# Replacements in a nanobody against a gammaproteobacterial DNA transformation protein

The starting design is a 126-residue nanobody (VHH) modelled against a Gammaproteobacteria sequence, possibly a single domain, from the family of DNA transformation and related proteins.

Target: MTASASQKDQDLLELRNLGMASVNILRAIGINTYQDLAQVGAVEAYRRIKARGIHVSKVMLYALQGALMDVHWNDLSPSLKAQLVAEAESPAVSAVEAQ

Starting design: QVQLQESGGGLVQPGGSLRLSCAASGFTSSNKAMYWVRQAPEKGLEWVSTIRVDFGIAYYKDSVKGRFTVSRDNAKNTLYLQMNSLKPEDAAQYYCAKRKYSGSDDGPSSYENIYRGQGTQVTVSS

A model of the two together, with the target as the first chain:
């Protein structure tokens, strides 16, 4: 009877580039919807995933940004890919060289 | 049946403005991303901007950021692209688009398996 029941518009599984494994990782870091991902941003989400010790490649970073933009990760421009990597590897990560 | 129809193109001088319209019908209003792409002669499709119509969040190609604004009229299911400070390199056939399929099973590129209209031509005389 309730034909107006809400669709799961914000279901991460409906986003481009993100399969079940990616979605489970995002849920583990508290990202459950498109709005959550958009608020956190692709770079910060990627950094949180790596901070949890979960091994992901830069393809995950591109996949997250592409999911926000509805663009296949491989179709992101080279300049955007380079920008994402540079932001993800910013000096905020303290390493041995911090001396 | 999803239908998209672009309009509002024309001939303008460099620095001029145009507002493109995209009449959309036949898909749920609760989705999601729609986007503008363009195609210059002898070039492939190029992404211009995306809008999440459910949240009003927009993304833009770097070269158009600050000059182009995507918006929508909720009452008319119409997407707009306001293009200011037009340059010769913006000349192209412009399309609004929406993905045919959802999820990660989306084929080899962003420009296959999309709904789009016939497009509208933007020409910038220089």
């Amino acid at each position: 009877m309730t034909a107006s029941a809400s669709q799961k518009d914000q279901d991460l599984l409906e986003l481009r580039n993100l399969g079940m494994a990616s979605v489970n990782i995002l849920r583990a870091i508290g990202i459950n919807t498109y709005q959550d991902l958009a608020q956190v941003g692709a770079v910060e989400a990627y950094r949180r995933i790596k901070a949890r010790g979960i091994h992901v490649s830069k393809v995950m970073l591109y996949a997250l940004q592409g999911a926000l933009m509805d663009v296949h990760w491989n179709d992101l421009s080279p300049s955007l890919k380079a920008q994402l990597v540079a932001e993800a590897e910013s000096p905020a990560v303290s390493a041995v060289e911090a001396q | 049946q999803v239908q998209l129809q672009e309009s509002g193109g024309g001939l303008v001088q460099p620095g001029g403005s145009l507002r493109l319209s995209c009449a959309a019908s036949g898909f749920t209003s609760s989705n999601k991303a729609m986007y503008w792409v363009r195609q210059a002669p002898e070039k492939g499709l190029e992404w211009v901007s995306t809008i999440r119509v459910d949240f009003g969040i927009a993304y833009y190609k770097d070269s158009v950021k600050g000059r182009f604004t995507v918006s929508r009229d909720n009452a008319k299911n119409t997407l707009y692209l306001q293009m200011n400070s037009l340059k010769p390199e913006d000349a192209a056939q412009y399309y609004c688009a929406k993905r045919k399929y959802s999820g990660s099973d989306d084929g080899p590129s962003s420009y296959e398996n999309i709904y789009r209209g016939q497009g509208t031509q933007v020409t910038v005389s220089s």

Numbering is sequential along each chain, without an antibody scheme. All structures and binding outcomes here are computed, not measured.

The binder's CDR3 reaches two target loops: S102, G103 and S104 lie along target E14 and L18, R99 forms a salt bridge with target D70, and S110 meets target V71, H72 and D75. In CDR1, A33 rests on target D70. Framework W47 and CDR2 residues T50 and Y59 gather around target M69, while binder R52 and F55 lean on target Y34.

Each trial modifies the baseline, the best design so far, and is compared with it. Replacements carry forward only where stated.

## R99W

R99W, in CDR3, is predicted to be strongly deleterious. Despite lying against the like-charged target R16, the arginine pairs with target D70 and hydrogen-bonds to the target E14 backbone. The variant cannot be placed reliably, plausibly because tryptophan adds bulk and removes the salt bridge.

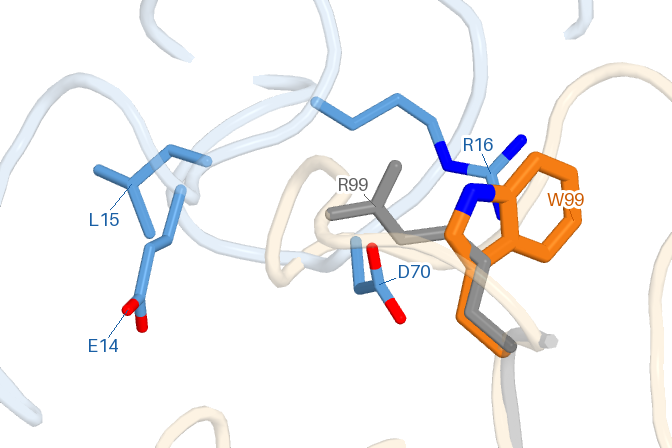
R99W overlaid on the baseline pose, with the old side chain gray, the new one orange, and target E14, R16 and D70 blue. Only one of the repeated predictions is pictured each time, with dashes for its possible hydrogen bonds; the description keeps to bonds found in a majority of the models.

## G103N/G107R

G103N/G107R gives a large predicted loss. In the baseline CDR3, G103 bonds backbone to backbone with target E14, and G107 grazes target H72. No dependable pose emerges afterwards. Either new side chain could crowd the interface or restrict the loop.

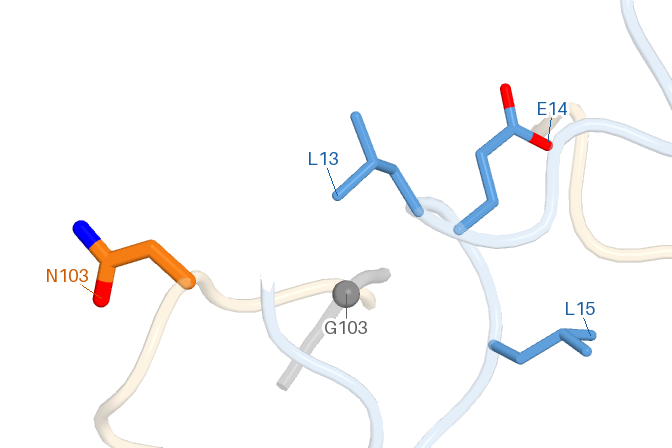
G103N overlaid on the baseline pose near target L13, E14 and L15.

## S110A

With S110A, predicted affinity decreases sharply. This CDR3 serine rests against target V71 and hydrogen-bonds to target D75 and the H72 backbone. Alanine lacks only the hydroxyl, yet placement becomes uncertain, suggesting that this group helps anchor the loop.

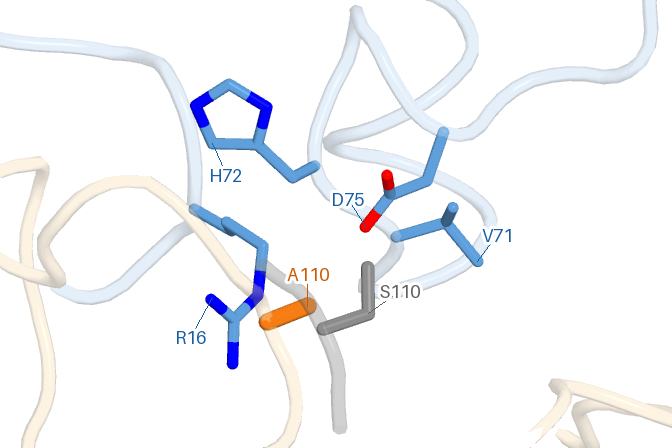
S110A beside target R16, V71, H72 and D75.

## S102R/S110A

S102R/S110A is far inferior by the score. Binder S102 originally touches target E14, but a possible charge pair there does not restore a reliable pose. Since S110A alone causes a large loss, the arginine's own effect is unclear.

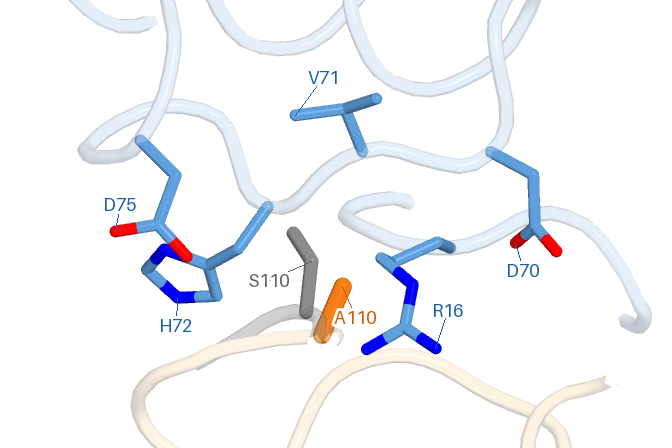
S110A among target R16, D70, V71, H72 and D75.

## A33S/S110A

A33S/S110A is predicted to be deleterious. In CDR1, S33 adds a hydrogen bond to target D70, and binder D62 gains one to target S77. Binder A110 loses the contacts with target V71, H72 and D75, bonding instead through its backbone to target R16. The loss is milder than with S110A alone, so S33 may partly compensate.

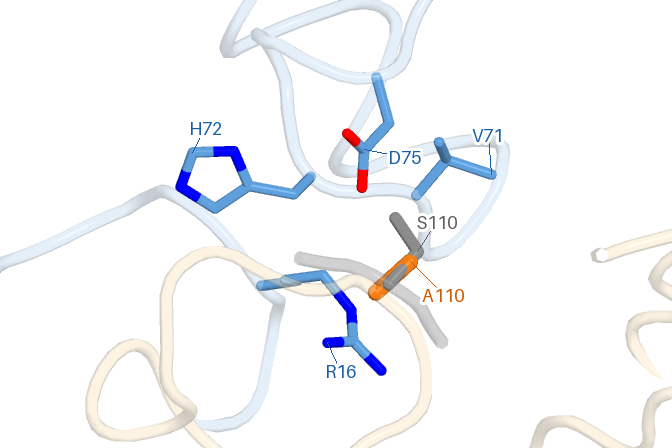
S110A with target R16, V71, H72 and D75.

## N31R/S102K

N31R/S102K brings a predicted loss. In the baseline, CDR1 residue N31 has no persistent target contact, and binder S102 lies against target E14. The more positive variant has no trustworthy pose, so its contacts cannot show which replacement is responsible.

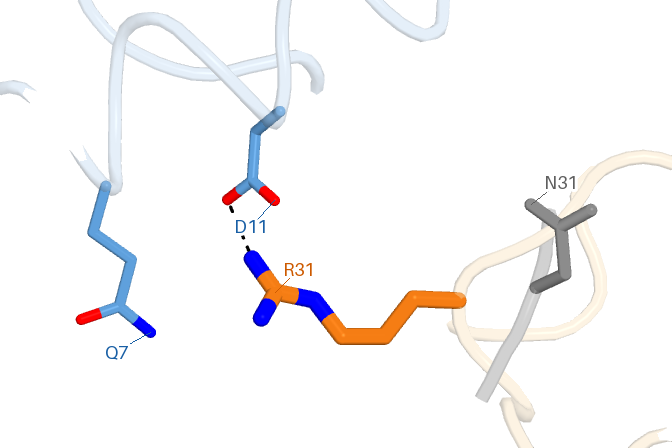
N31R near target Q7 and D11.

## Y35E/F55P

Predicted affinity decreases greatly with Y35E/F55P. Beforehand, Y35 in CDR1 skims target R16 and D70, and F55 in CDR2 covers target Y34 and Q35. The variant's placement is unresolved. Glutamate may repel D70, and proline may distort CDR2.

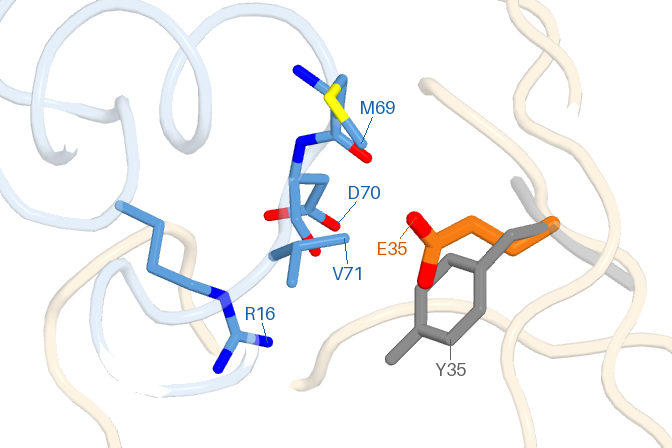
Y35E overlaid on the baseline pose near target R16, M69, D70 and V71.

## S30R/F55V

S30R/F55V is predicted to be beneficial and becomes the baseline. In CDR1, R30 reaches target K8, whereas serine had no lasting contact. The smaller V55 keeps target Y34 but releases Q35. Binder S102 and S110 also gain hydrogen bonds to target E14 and R16, respectively. Longer reach or a closer fit could explain the gain, but neither replacement is tested alone.

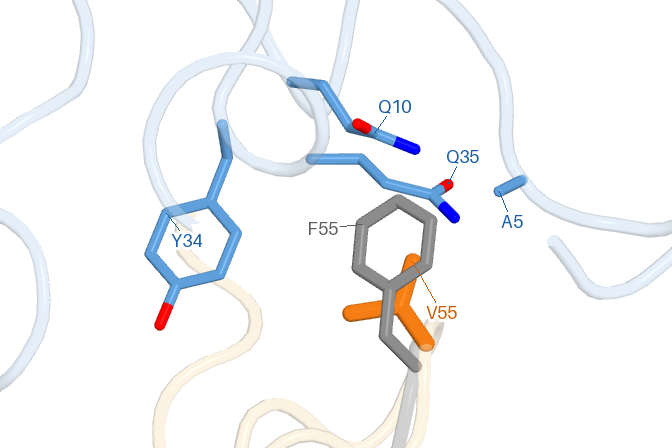
F55V beside target A5, Q10, Y34 and Q35.

## P108G/Y111F

P108G/Y111F is superior by the score, and both CDR3 replacements carry forward. Neither original residue contacts the target steadily; afterwards G108 merely brushes target H72, and F111 still has no stable partner. Binder R99 loses its hydrogen bond to the target E14 backbone, and S110 its bond to target R16. These contacts do not explain the gain.

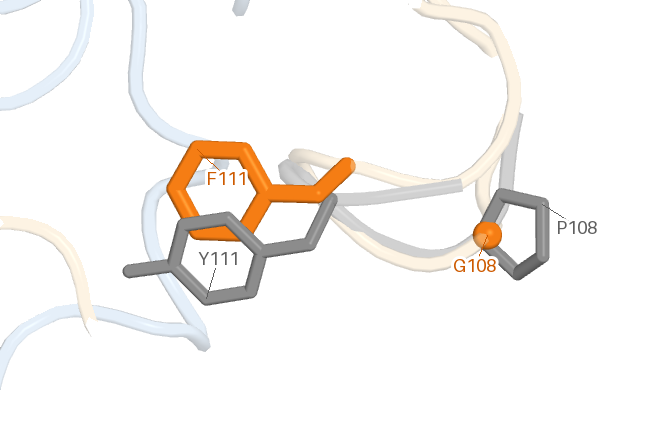
P108G/Y111F, with no target residue near enough to draw.

## Y35D

Y35D produces a large predicted loss. In this baseline, binder Y35 lies against target D70 and hydrogen-bonds to both D70 and target R16. Aspartate leaves no convincing pose, probably because it is too short for those bonds and brings negative charge toward D70.

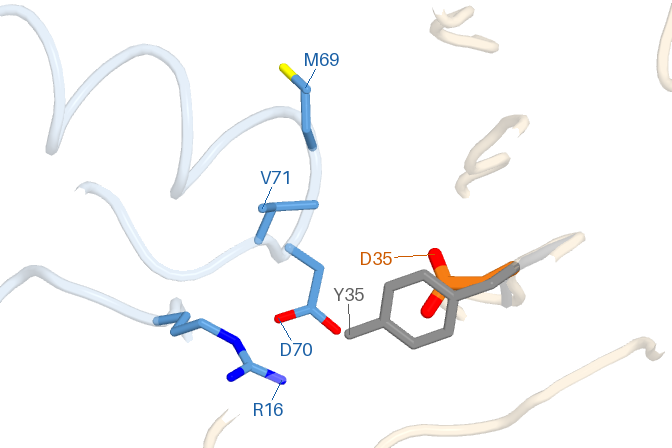
Y35D overlaid on the baseline pose near target R16, M69, D70 and V71.

## D54N

D54N, in CDR2, is inferior by the score. Aspartate only grazes target Q10, asparagine holds no steady contact, and binder S102 loses its hydrogen bond to target E14. Since the side chains are similar in size, charge may matter, although no salt bridge supports this reading.

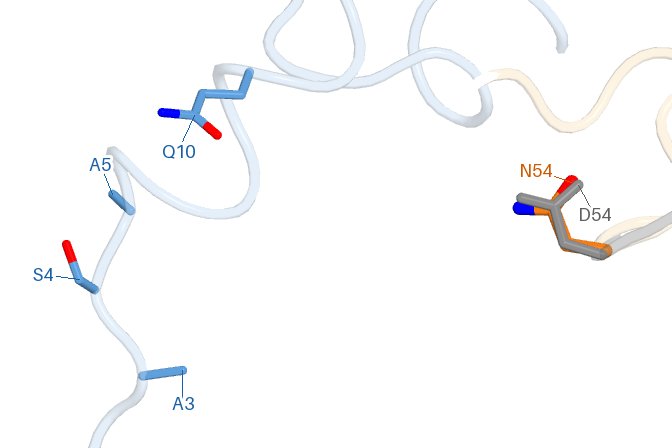
D54N near target A3, S4, A5 and Q10.

## D54V

Predicted affinity decreases with D54V. The faint contact with target Q10 goes, as does binder N31's hydrogen bond to target D70. New bonds from binder R52 to the target A67 and L68 backbones, and from binder Y59 to target Y34, apparently do not compensate. D54 may act indirectly, by positioning the loops.

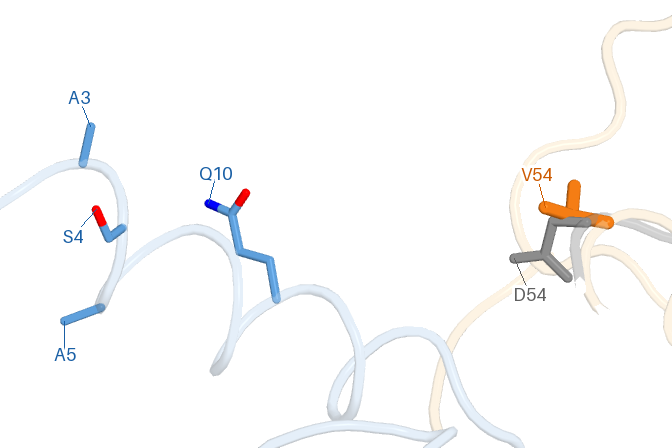
D54V near target A3, S4, A5 and Q10.

## D54V/R99D

D54V/R99D is predicted to be highly deleterious. Aspartate at binder position 99 might seem suited to target R16, but it replaces the salt-bridge partner of target D70 with a like charge. No reliable pose remains. As D54V alone costs less, the charge reversal likely adds to the loss.

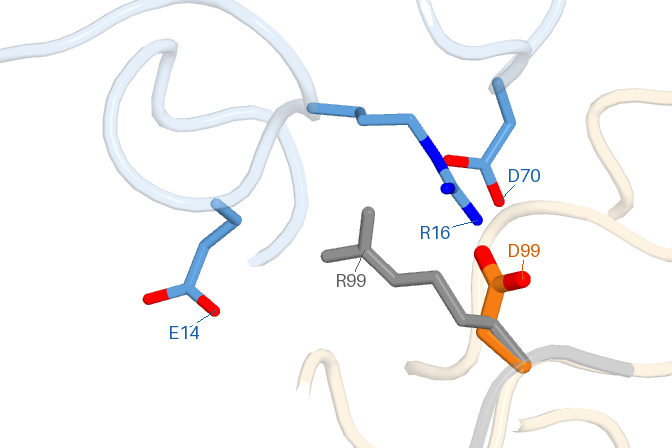
R99D overlaid on the baseline pose near target E14, R16 and D70.

## G103A

G103A yields a predicted loss. The backbone hydrogen bond to target E14 disappears, alanine finds no lasting contact, and binder Y35 loses its bond to target R16. Glycine may permit a close approach or backbone shape that even a methyl group disturbs.

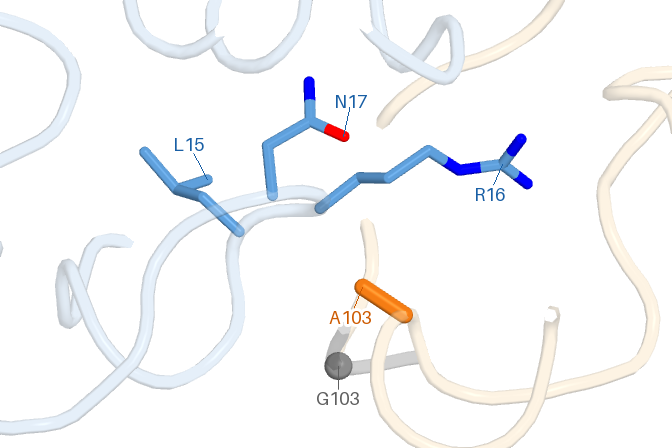
G103A near target L15, R16 and N17, with the old binder overlaid on the new pose.

## A33K/Y35F

A33K/Y35F is much inferior by the score. Both original CDR1 residues press against target D70, and the variant has no settled placement. Lysine may be too long despite its complementary charge, while phenylalanine lacks tyrosine's hydrogen-bonding hydroxyl. Their effects cannot be separated.

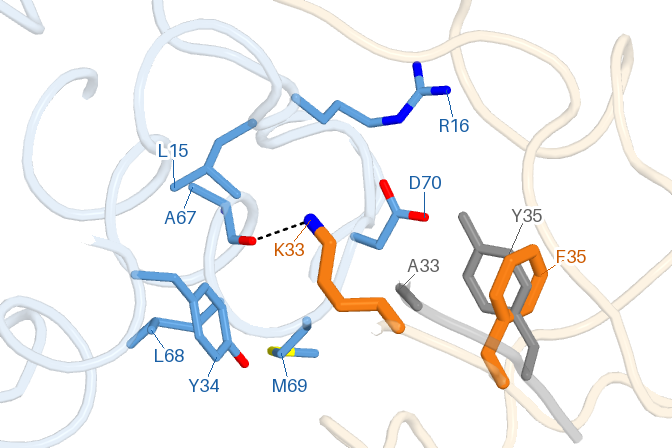
A33K/Y35F with target residues including R16, Y34, M69 and D70.

## A33S

A33S gives a predicted gain and joins the baseline. Serine keeps alanine's packing against target D70 and adds a hydrogen bond to it, while binder R30 gains a salt bridge with target D9. A small donor appears to suit this spot, and the earlier A33S/S110A loss probably reflects S110A.

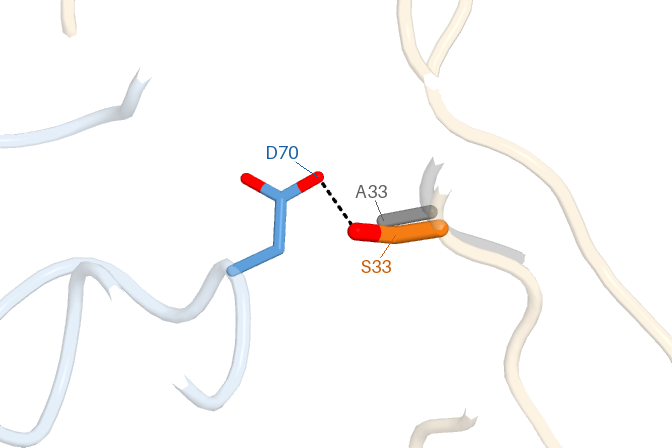
A33S beside target D70.

## Y59W/R99Y

With Y59W/R99Y, predicted affinity decreases steeply. Binder W59 retains tyrosine's contacts with target L68 and M69. Binder Y99 stays against target R16 but trades the D70 salt bridge for contacts with V71, H72 and D75. The pose shifts, and binder R30 and K32 lose their salt bridges to target D9. Earlier trials make R99Y the likelier cause, though it is not isolated.

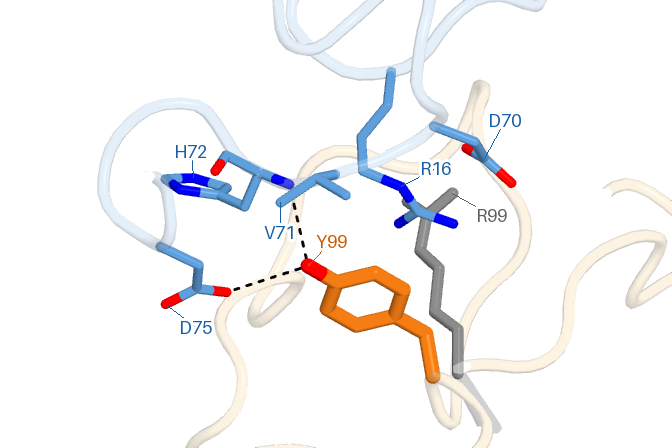
R99Y near target R16, D70, V71, H72 and D75, with the old binder overlaid on the new pose.

## Y59D/S102G

Y59D/S102G is predicted to be severely deleterious. Binder Y59 ordinarily covers target L68 and M69, and S102 hydrogen-bonds to target E14. The variant's pose is uncertain. A charge facing that hydrophobic patch, the missing serine hydroxyl, or both could be responsible.

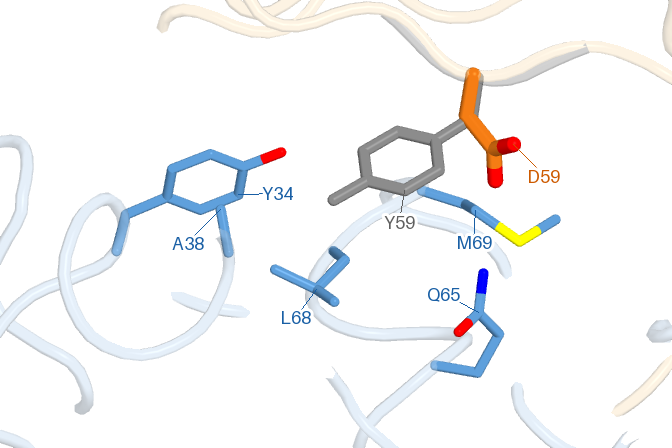
Y59D overlaid on the baseline pose near target Y34, A38, Q65, L68 and M69.

## D54E/S104G

D54E/S104G results in a large predicted loss. Binder S104 bonds backbone to backbone with target L15 and rests on L18, whereas glycine only skims target L13 to R16. Binder E54 keeps the charge but has no steady contact. Binder R52 and Y59 gain hydrogen bonds, while CDR1 loses contacts with target D9 and D70. This partly resembles D54V, so both replacements may contribute.

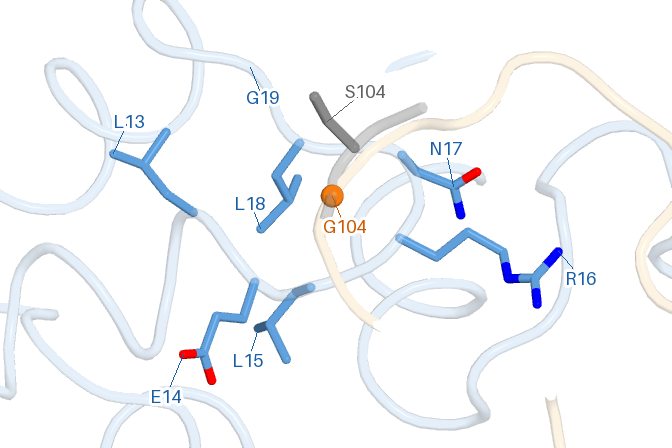
S104G along target L13 to G19.

## The final design: S30R/A33S/F55V/P108G/Y111F

The best design overall is far superior to the start by the score, and its interface is predicted with confidence.

Final design: QVQLQESGGGLVQPGGSLRLSCAASGFTSRNKSMYWVRQAPEKGLEWVSTIRVDVGIAYYKDSVKGRFTVSRDNAKNTLYLQMNSLKPEDAAQYYCAKRKYSGSDDGGSSFENIYRGQGTQVTVSS

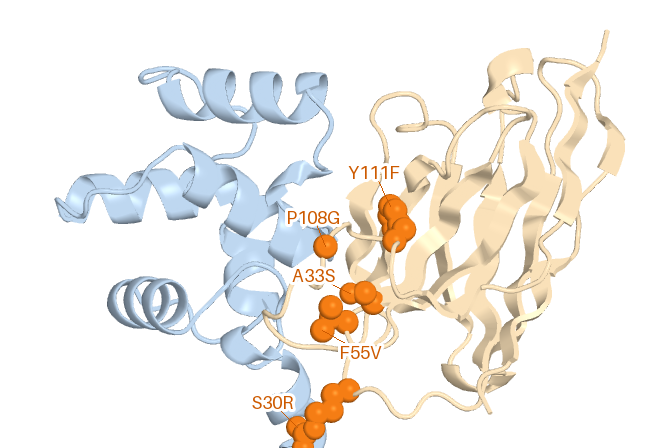
The final complex, with the target pale blue, the binder pale orange and side chains that differ from the start as orange spheres.

## What this target wants from a binder

The predictions favor surrounding target D70 with polar partners: arginine at binder position 99 for a salt bridge, tyrosine at 35 and a small serine at 33 for hydrogen bonds, with N31 alongside. In CDR3, they favor glycine at 103 and serine at 110, facing target E14 and the V71 to D75 stretch. Binder S102 and S104 add bonds along target E14 and L15, though neither is tested alone.

Binder W47, T50 and Y59 cover the hydrophobic surface around target M69, and the basic R30 and K32 pair with target D9. S30R/F55V and P108G/Y111F are supported only as pairs. Aspartate remains preferred at binder position 54 despite its minimal contact.

The predictions argue against aromatic or acidic residues at binder position 99, acids at 35, a side chain at 103, and removing the hydroxyl at 110. Lysine at 33, proline at 55, aspartate at 59 and glycine at 104 are also suspect, on the weaker evidence of paired replacements.